# Side-chain recognition in a minibinder for Mediator subunit 21

The target was Mediator of RNA polymerase II transcription subunit 21, from Strongyloidea.

Target sequence: MEVETFNDFSKAAEALEHALRTIERGLEANAATKETSSSELAGLTALKEEIIGQLAQLAKFEKIKEVYAADENDAVLQLQALVEHASEDSIIRPSHIYALLIAHHAGKQNYRPAYRCITQLQKLQKNLDLATVIDAELLDKICDELQVARVTNVKQQHGDSDNEVEDVEYSHAMKKRESLF

Starting binder: MKEEIKKEIKKARAIFASLGVSDEIFEDLIRFALEEVKGSGKSSDEREELFLETLRIILRLFIRRRRRRR

Backbone model:
Amino acid sequence: MEVETFNDFSKAAEALEHALRTIERGLEANAATKETSSSELAGLTALKEEIIGQLAQLAKFEKIKEVYAADENDAVLQLQALVEHASEDSIIRPSHIYALLIAHHAGKQNYRPAYRCITQLQKLQKNLDLATVIDAELLDKICDELQVARVTNVKQQHGDSDNEVEDVEYSHAMKKRESLF
Amino acid sequence: MKEEIKKEIKKARAIFASLGVSDEIFEDLIRFALEEVKGSGKSSDEREELFLETLRIILRLFIRRRRRRR
Repeated sequence: MEVETFNDFSKAAEALEHALRTIERGLEANAATKETSSSELAGLTALKEEIIGQLAQLAKFEKIKEVYAADENDAVLQLQALVEHASEDSIIRPSHIYALLIAHHAGKQNYRPAYRCITQLQKLQKNLDLATVIDAELLDKICDELQVARVTNVKQQHGDSDNEVEDVEYSHAMKKRESLF
Repeated sequence: MKEEIKKEIKKARAIFASLGVSDEIFEDLIRFALEEVKGSGKSSDEREELFLETLRIILRLFIRRRRRRR
């Protein structure tokens, strides 16, 4: 019954390791049997490097969660550094990292920093449904404390485009207040 | 479940072909991925899930890599 974003990473790590072994075998087979085009081999090599990078990011993310219990401030700094290298295409996405930062700041009753995390997240994953990242009651709490209007606020921001949209669609938040239950 | 695997393999083949990866390399990758899950000690359903996730990750990172290198 845990937050699903946490629970999915053991399976993601396993799939990444399986993918790595698969690509390594593909490279070995094509080096040993028949000349493959240099662009195909370079593509597979680049993919191998990408998988290794994603495994490293995942290991860092999991380690930071362990660090939090011992030194919250150090873990927060490491999360802030980690998010600099995350994208919506990554295994560890900005939404995963900012979910922890938002919970941290809101738990410290630092609602302005929590809100800034939400706006940064929307810039990095512009099509993200915030309901999948932030509990509706927590989002409402943050907005109430900051006196921010729930009807219109921050729009989803582009991740790769230059569209500048100020409005946030509050339909999901409004319907969530009406209760899913 | 077997139909979902066939669907994902068909989708992956089309994407790899559009990115210039030969069918020979694609078939090698599929064979190797299947062989790796068979050695895992998992149940049949768990093997299928791992294979599907592996295929999806390879596709996602392959497409991501190509786009970023343009």

All structures and outcomes below are a structural model's predictions and have not been checked by experiment.

## 1. Positions 60 and 64

The first variant changed the binder's third helix, with R to E at position 60 and R to Y at position 64. R60 had hydrogen-bonded to the backbone of target D89 and S90, while R64 had formed a salt bridge with target E50 and rested against D89.

The variant was a poorer predicted binder, and the starting design remained the current lead. E60 only grazed the target loop, and Y64 lay against E50 and D89 without a salt bridge. Removing positive charge beside these acidic residues was a plausible cost, though neither mutation was tested alone.

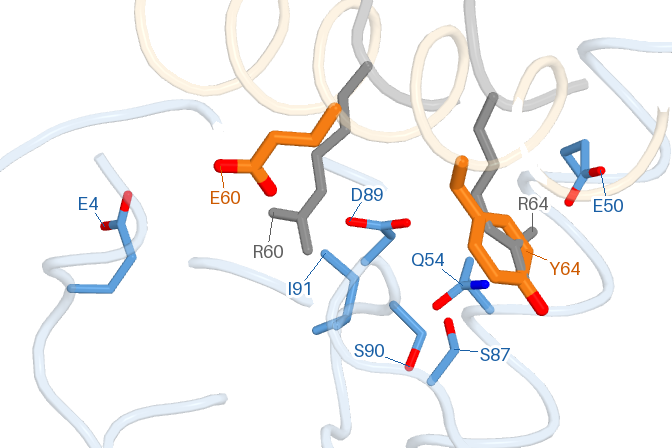
R to E at position 60 and R to Y at position 64 near target E50, D89 and S90, with old side chains gray, new ones orange and target residues blue. In every panel, a dashed line is a polar contact in that particular model; the text follows the consensus of the predictions, so the two can differ.

## 2. Position 36

Next came E to R at position 36, in the second helix. The glutamate had lain against target H18 and R21 and formed salt bridges with R21 and R25.

The mutation was predicted to diminish binding sharply and was dropped. The model could not place the binder reliably, perhaps because the new arginine was repelled by those of the target.

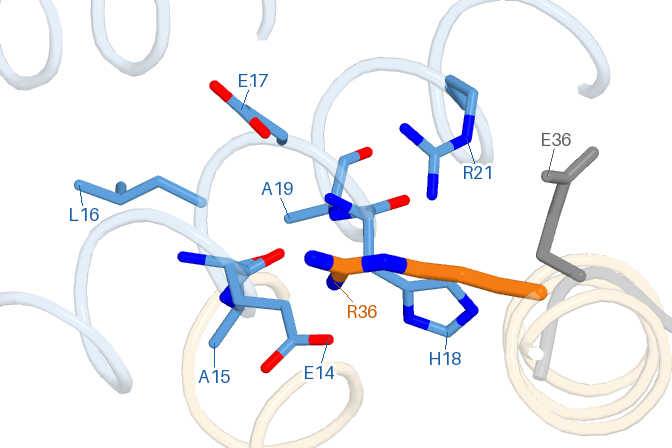
E to R at position 36, laid onto the earlier design's pose, near target H18 and R21.

## 3. Positions 54 and 62

This variant combined T to Y at position 54 with F to M at position 62. T54 had touched target H18 and A19, hydrogen-bonding to the histidine, and F62 had leaned on target L47.

The pair was computed to be highly unfavorable. M62 still reached L47, but Y54 retained only A19. Elsewhere, binder E36 lost its salt bridge to R25, and binder R60 lost its bonds to the loop backbone. Tyrosine may have been too bulky for the site, although methionine could have contributed.

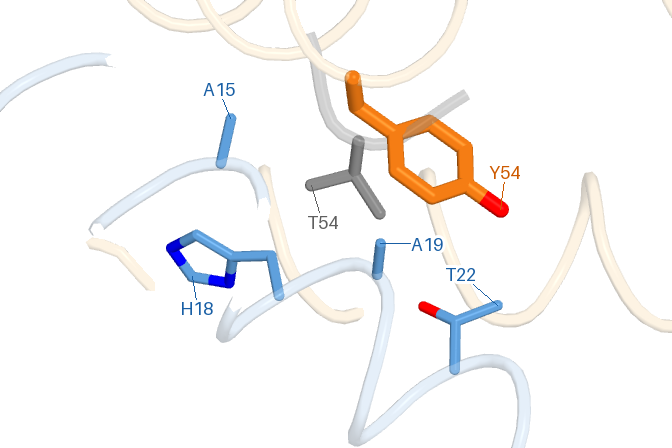
T to Y at position 54, beside target A15, H18, A19 and T22.

## 4. Position 35

The mutation E to D at position 35 shortened a binder side chain that formed a salt bridge with target R25.

Predicted binding was essentially unchanged, and the current lead stayed. D35 kept the bridge, suggesting that either acid could reach the flexible arginine.

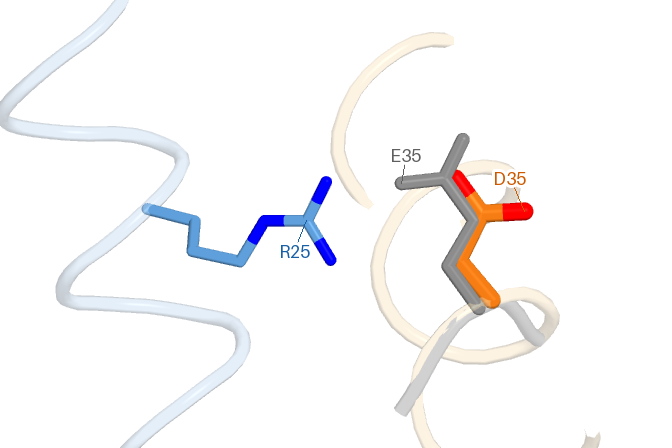
E to D at position 35, with target R25.

## 5. Positions 50 and 65

Here L to I at position 50 accompanied R to K at position 65. The leucine had covered target E14, A15 and H18, and the arginine had touched target A46.

The pair was computed to be roughly neutral and was not adopted. I50 touched only H18, while K65 reached both A46 and E50. These conservative mutations may each have mattered little, or their effects may have cancelled.

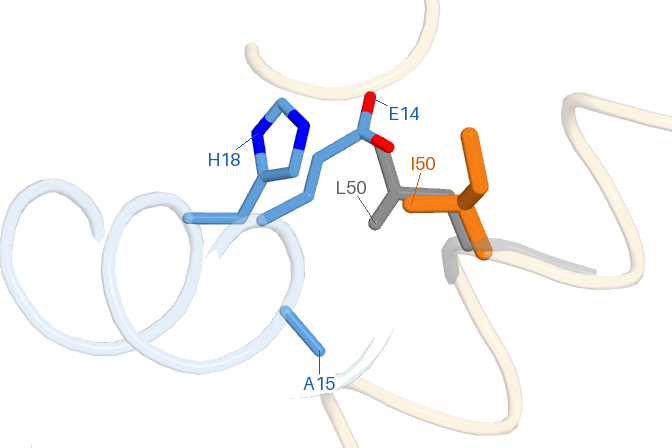
L to I at position 50, facing target E14, A15 and H18.

## 6. Position 33

In the second helix, the variant carried A to I at position 33. The alanine had touched target T22, and its backbone had hydrogen-bonded to target H18.

This was a better predicted binder and became the current lead. I33 still contacted T22, which binder I58 now reached too, and binder R64 gained a salt bridge with target D89. Although the backbone bond was no longer seen, the larger hydrophobic side chain probably filled the space around T22 more completely.

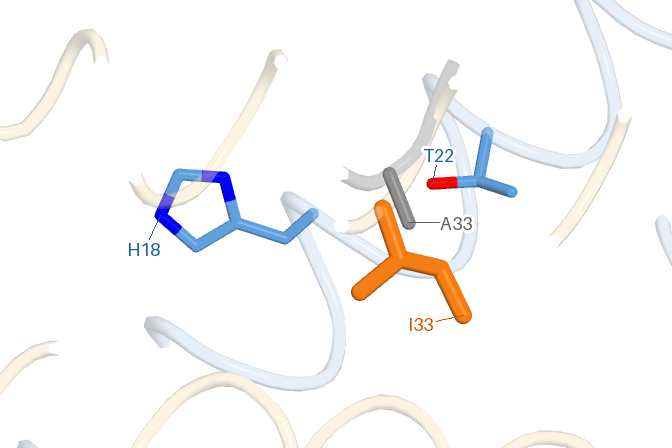
A to I at position 33, near target H18 and T22.

## 7. Position 32

With I33 in place, the next mutation was F to R at position 32. The aromatic ring had stretched across target T22, R25, G26 and A29.

By the model, the variant was less likely to bind, and it was set aside. The binder shifted, R32 touched only R25, and binder E35 lost its salt bridge to that residue. Glycine and alanine leave a shallow patch on a helix, which a flat ring probably covered better than a flexible, charged chain.

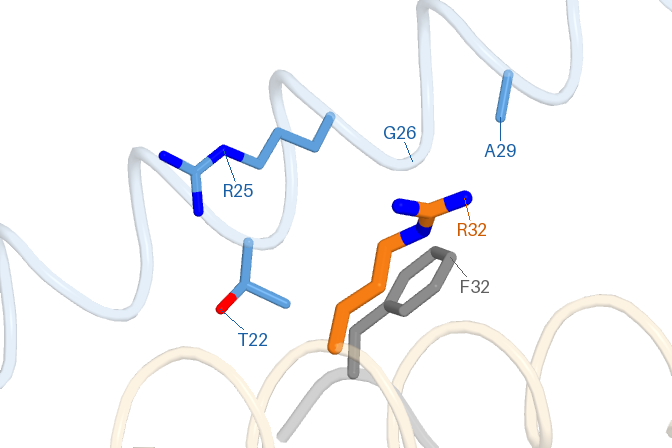
F to R at position 32, against target T22, R25, G26 and A29.

## 8. Positions 36 and 64

The mutation E to R at position 36 returned, now with R to S at position 64. In the current lead, E36 hydrogen-bonded to target H18 and paired with R21 and R25. R64 formed salt bridges with target E50 and D89, hydrogen-bonded to S87 and touched S90.

The combination was computed to be unfavorable. R36 kept the bond to H18 and a contact with R21, and S64 merely touched D89. Both positions had lost their salt bridges, a likely cost even though binder R68 picked up E50. The contacts did not explain why the setback was milder than in variant 2.

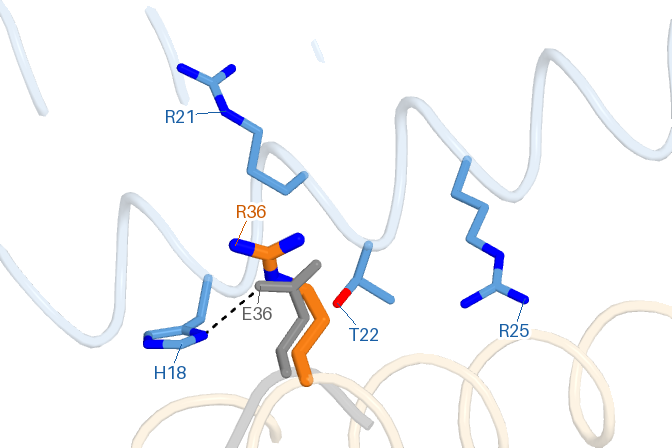
E to R at position 36, among target H18, R21, T22 and R25.

## 9. Positions 20 and 32

This variant paired G to K at position 20 with F to L at position 32. G20, in a binder loop, had only brushed target E40, whereas F32 had covered the patch from target T22 to A29.

It was a much poorer predicted binder. K20 made little more contact than glycine, L32 reached only R25, and binder I58 lost T22. Leucine apparently could not match the ring's coverage, but replacing a flexible glycine might also have strained the loop.

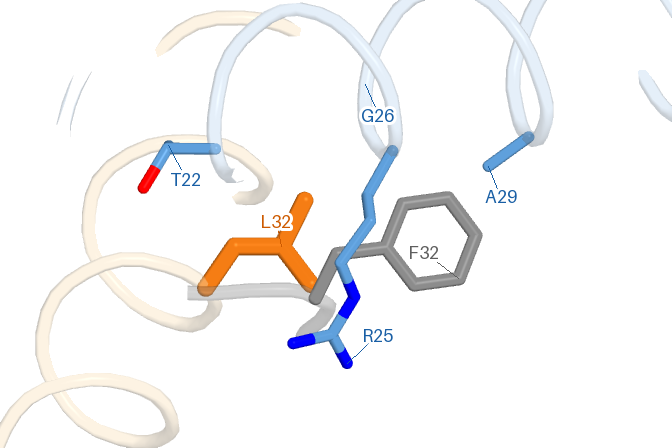
F to L at position 32, alongside target T22, R25, G26 and A29.

## 10. Positions 54 and 61

The third helix received T to I at position 54 and L to I at position 61. T54 had sat against target H18 and A19, and L61 against target E50, I51 and Q54.

By the model, this variant was far less likely to bind, and no dependable binding arrangement emerged. Isoleucine is larger and less polar than threonine and branches closer to the backbone than leucine, so either mutation could have spoiled a close fit.

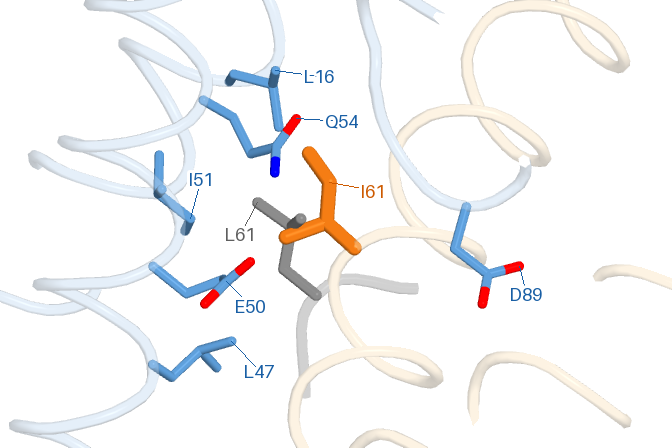
L to I at position 61, surrounded by target L16, L47, E50, I51, Q54 and D89.

## 11. Position 61

A single mutation, L to K at position 61, replaced the leucine nestled among target E50, I51 and Q54.

It was predicted to diminish binding greatly. K61 touched L47 and formed a salt bridge with E50, but the binder moved and its R64 lost the bridge to that same glutamate. The lysine seemed to trade a hydrophobic fit for a charge pairing that the binder already had.

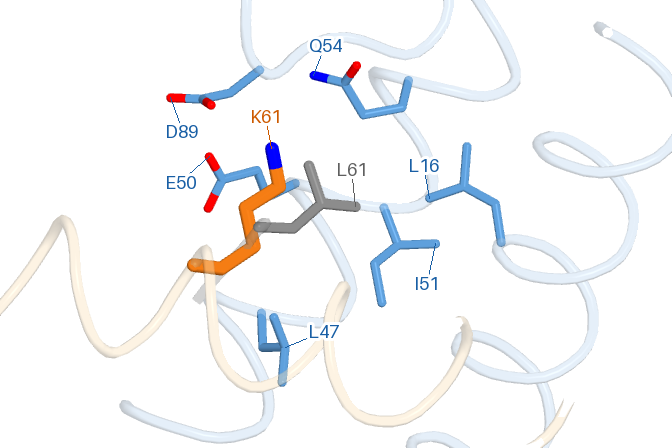
L to K at position 61, near target L47, E50, I51 and Q54.

## 12. Position 36

The mutation E to Q at position 36 removed the charge, while keeping the size, of the residue that engaged target H18, R21 and R25.

The result was a poorer predicted binder. Q36 touched R21 and hydrogen-bonded to T22, but the salt bridges and the bond to H18 were gone. Together with the arginine variants, this pointed to a need for negative charge here.

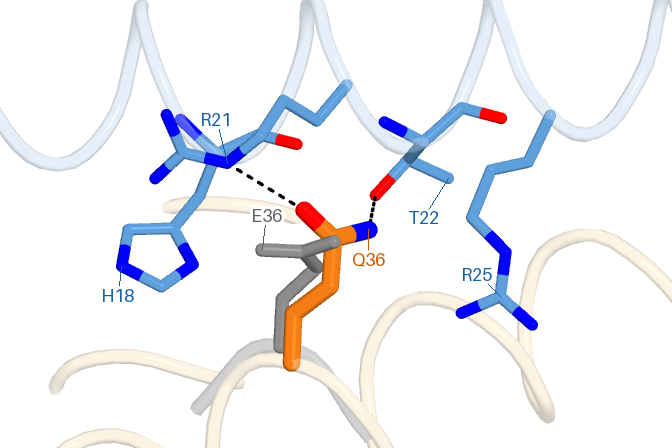
E to Q at position 36, with target H18, R21, T22 and R25.

## 13. Positions 32 and 64

Threonine entered at two sites, through F to T at position 32 and R to T at position 64. F32 had spanned target T22, R25, G26 and A29, and R64 had engaged target E50, S87, D89 and S90.

The pair was computed to be strongly unfavorable, leaving the binder's placement uncertain. Threonine probably offered too little surface at one site and too little reach and charge at the other, but the effects could not be separated.

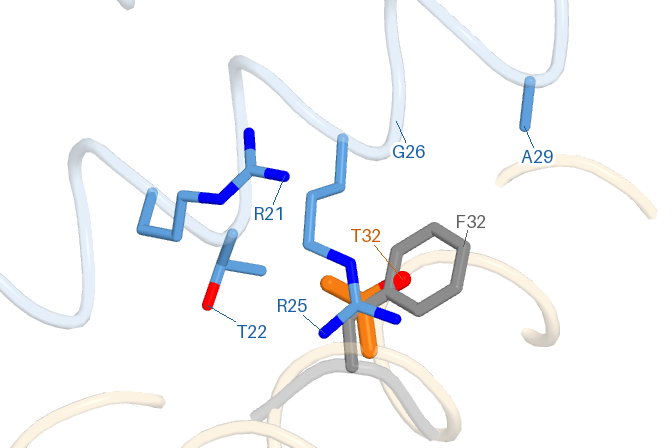
F to T at position 32, near target R21, T22, R25, G26 and A29.

## 14. Positions 11 and 65

This variant carried K to N at position 11 and R to N at position 65. Binder K11, in the first helix, had no lasting contact with the target, and R65 had touched target A46.

The mutations were predicted to boost binding, and the variant became the current lead. N11 made no persistent contact either, and N65 still touched A46, so the contacts did not explain the gain. Lower positive charge might have helped, but neither mutation could be credited alone.

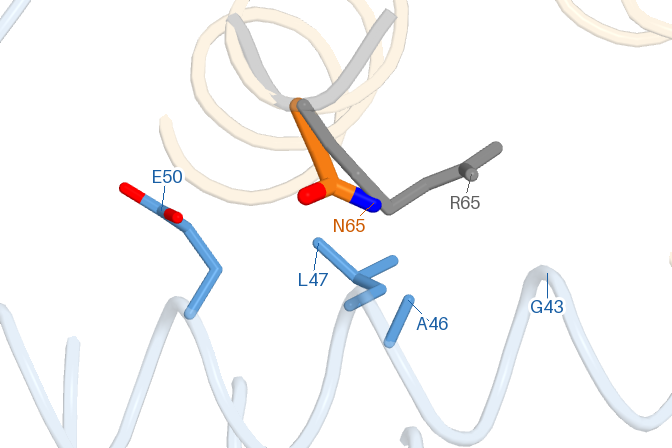
R to N at position 65, beside target G43, A46, L47 and E50.

## 15. Position 61

The mutation L to K at position 61 was repeated on the new lead, whose leucine still met target E50, I51 and Q54.

The variant was far less likely to bind, by the model, and was discarded. K61 kept those neighbors and added L47 and a salt bridge with E50, while binder R60 lost its bonds to the backbone of target D89 and S90. As in variant 11, placing a charge in partly hydrophobic surroundings probably cost more than the bridge returned.

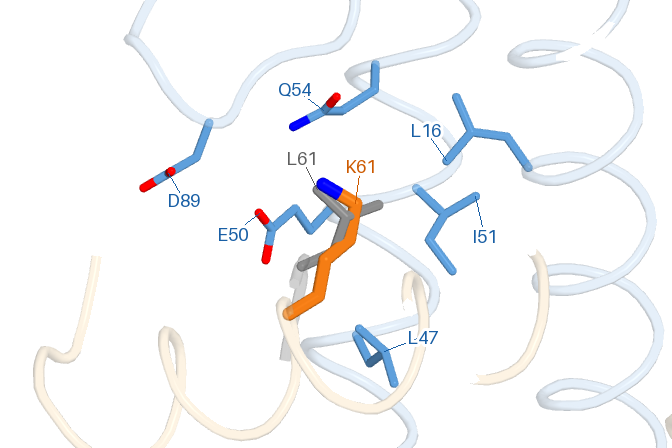
L to K at position 61, amid target L16, L47, E50, I51, Q54 and D89.

## What the predictions favored

The best design was variant 14, a better predicted binder than the start, with a confidently modelled interface. It carried K to N at position 11, A to I at position 33 and R to N at position 65.

Final binder: MKEEIKKEIKNARAIFASLGVSDEIFEDLIRFILEEVKGSGKSSDEREELFLETLRIILRLFIRNRRRRR

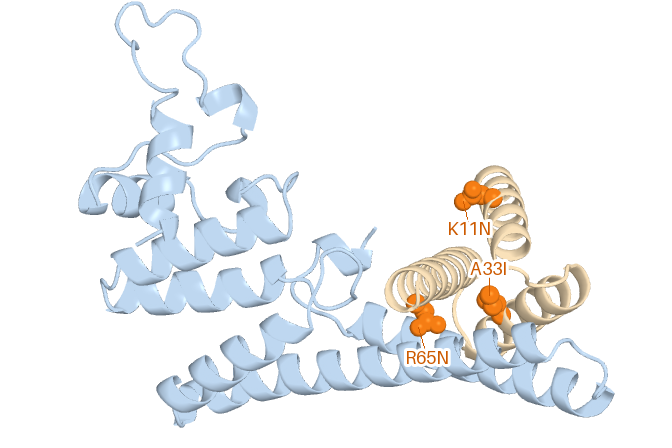
The final complex, with the target pale blue, the binder pale orange and the side chains that differ from the start as orange spheres.

The predictions favored a hydrophobic center on the binder: a broad aromatic ring at position 32 over target G26 and A29, isoleucine at 33 against target T22, and leucine at 61 beside target I51. Binder L29, I57 and I58 extended this surface but were never varied. A small threonine at position 54 also appeared preferable, though its replacements were tested only in pairs.

Around that center, the model favored complementary charges. Position 36 called for glutamate facing target R21 and R25, while position 35 accepted either acid. Arginines at 60 and 64 seemed suited to the target's D89 loop and E50, again on evidence from paired mutations. The changes to avoid, by these predictions, were neutralizing or reversing the charge at 36, giving up the ring at 32, and putting lysine at 61, even when it offered a new salt bridge.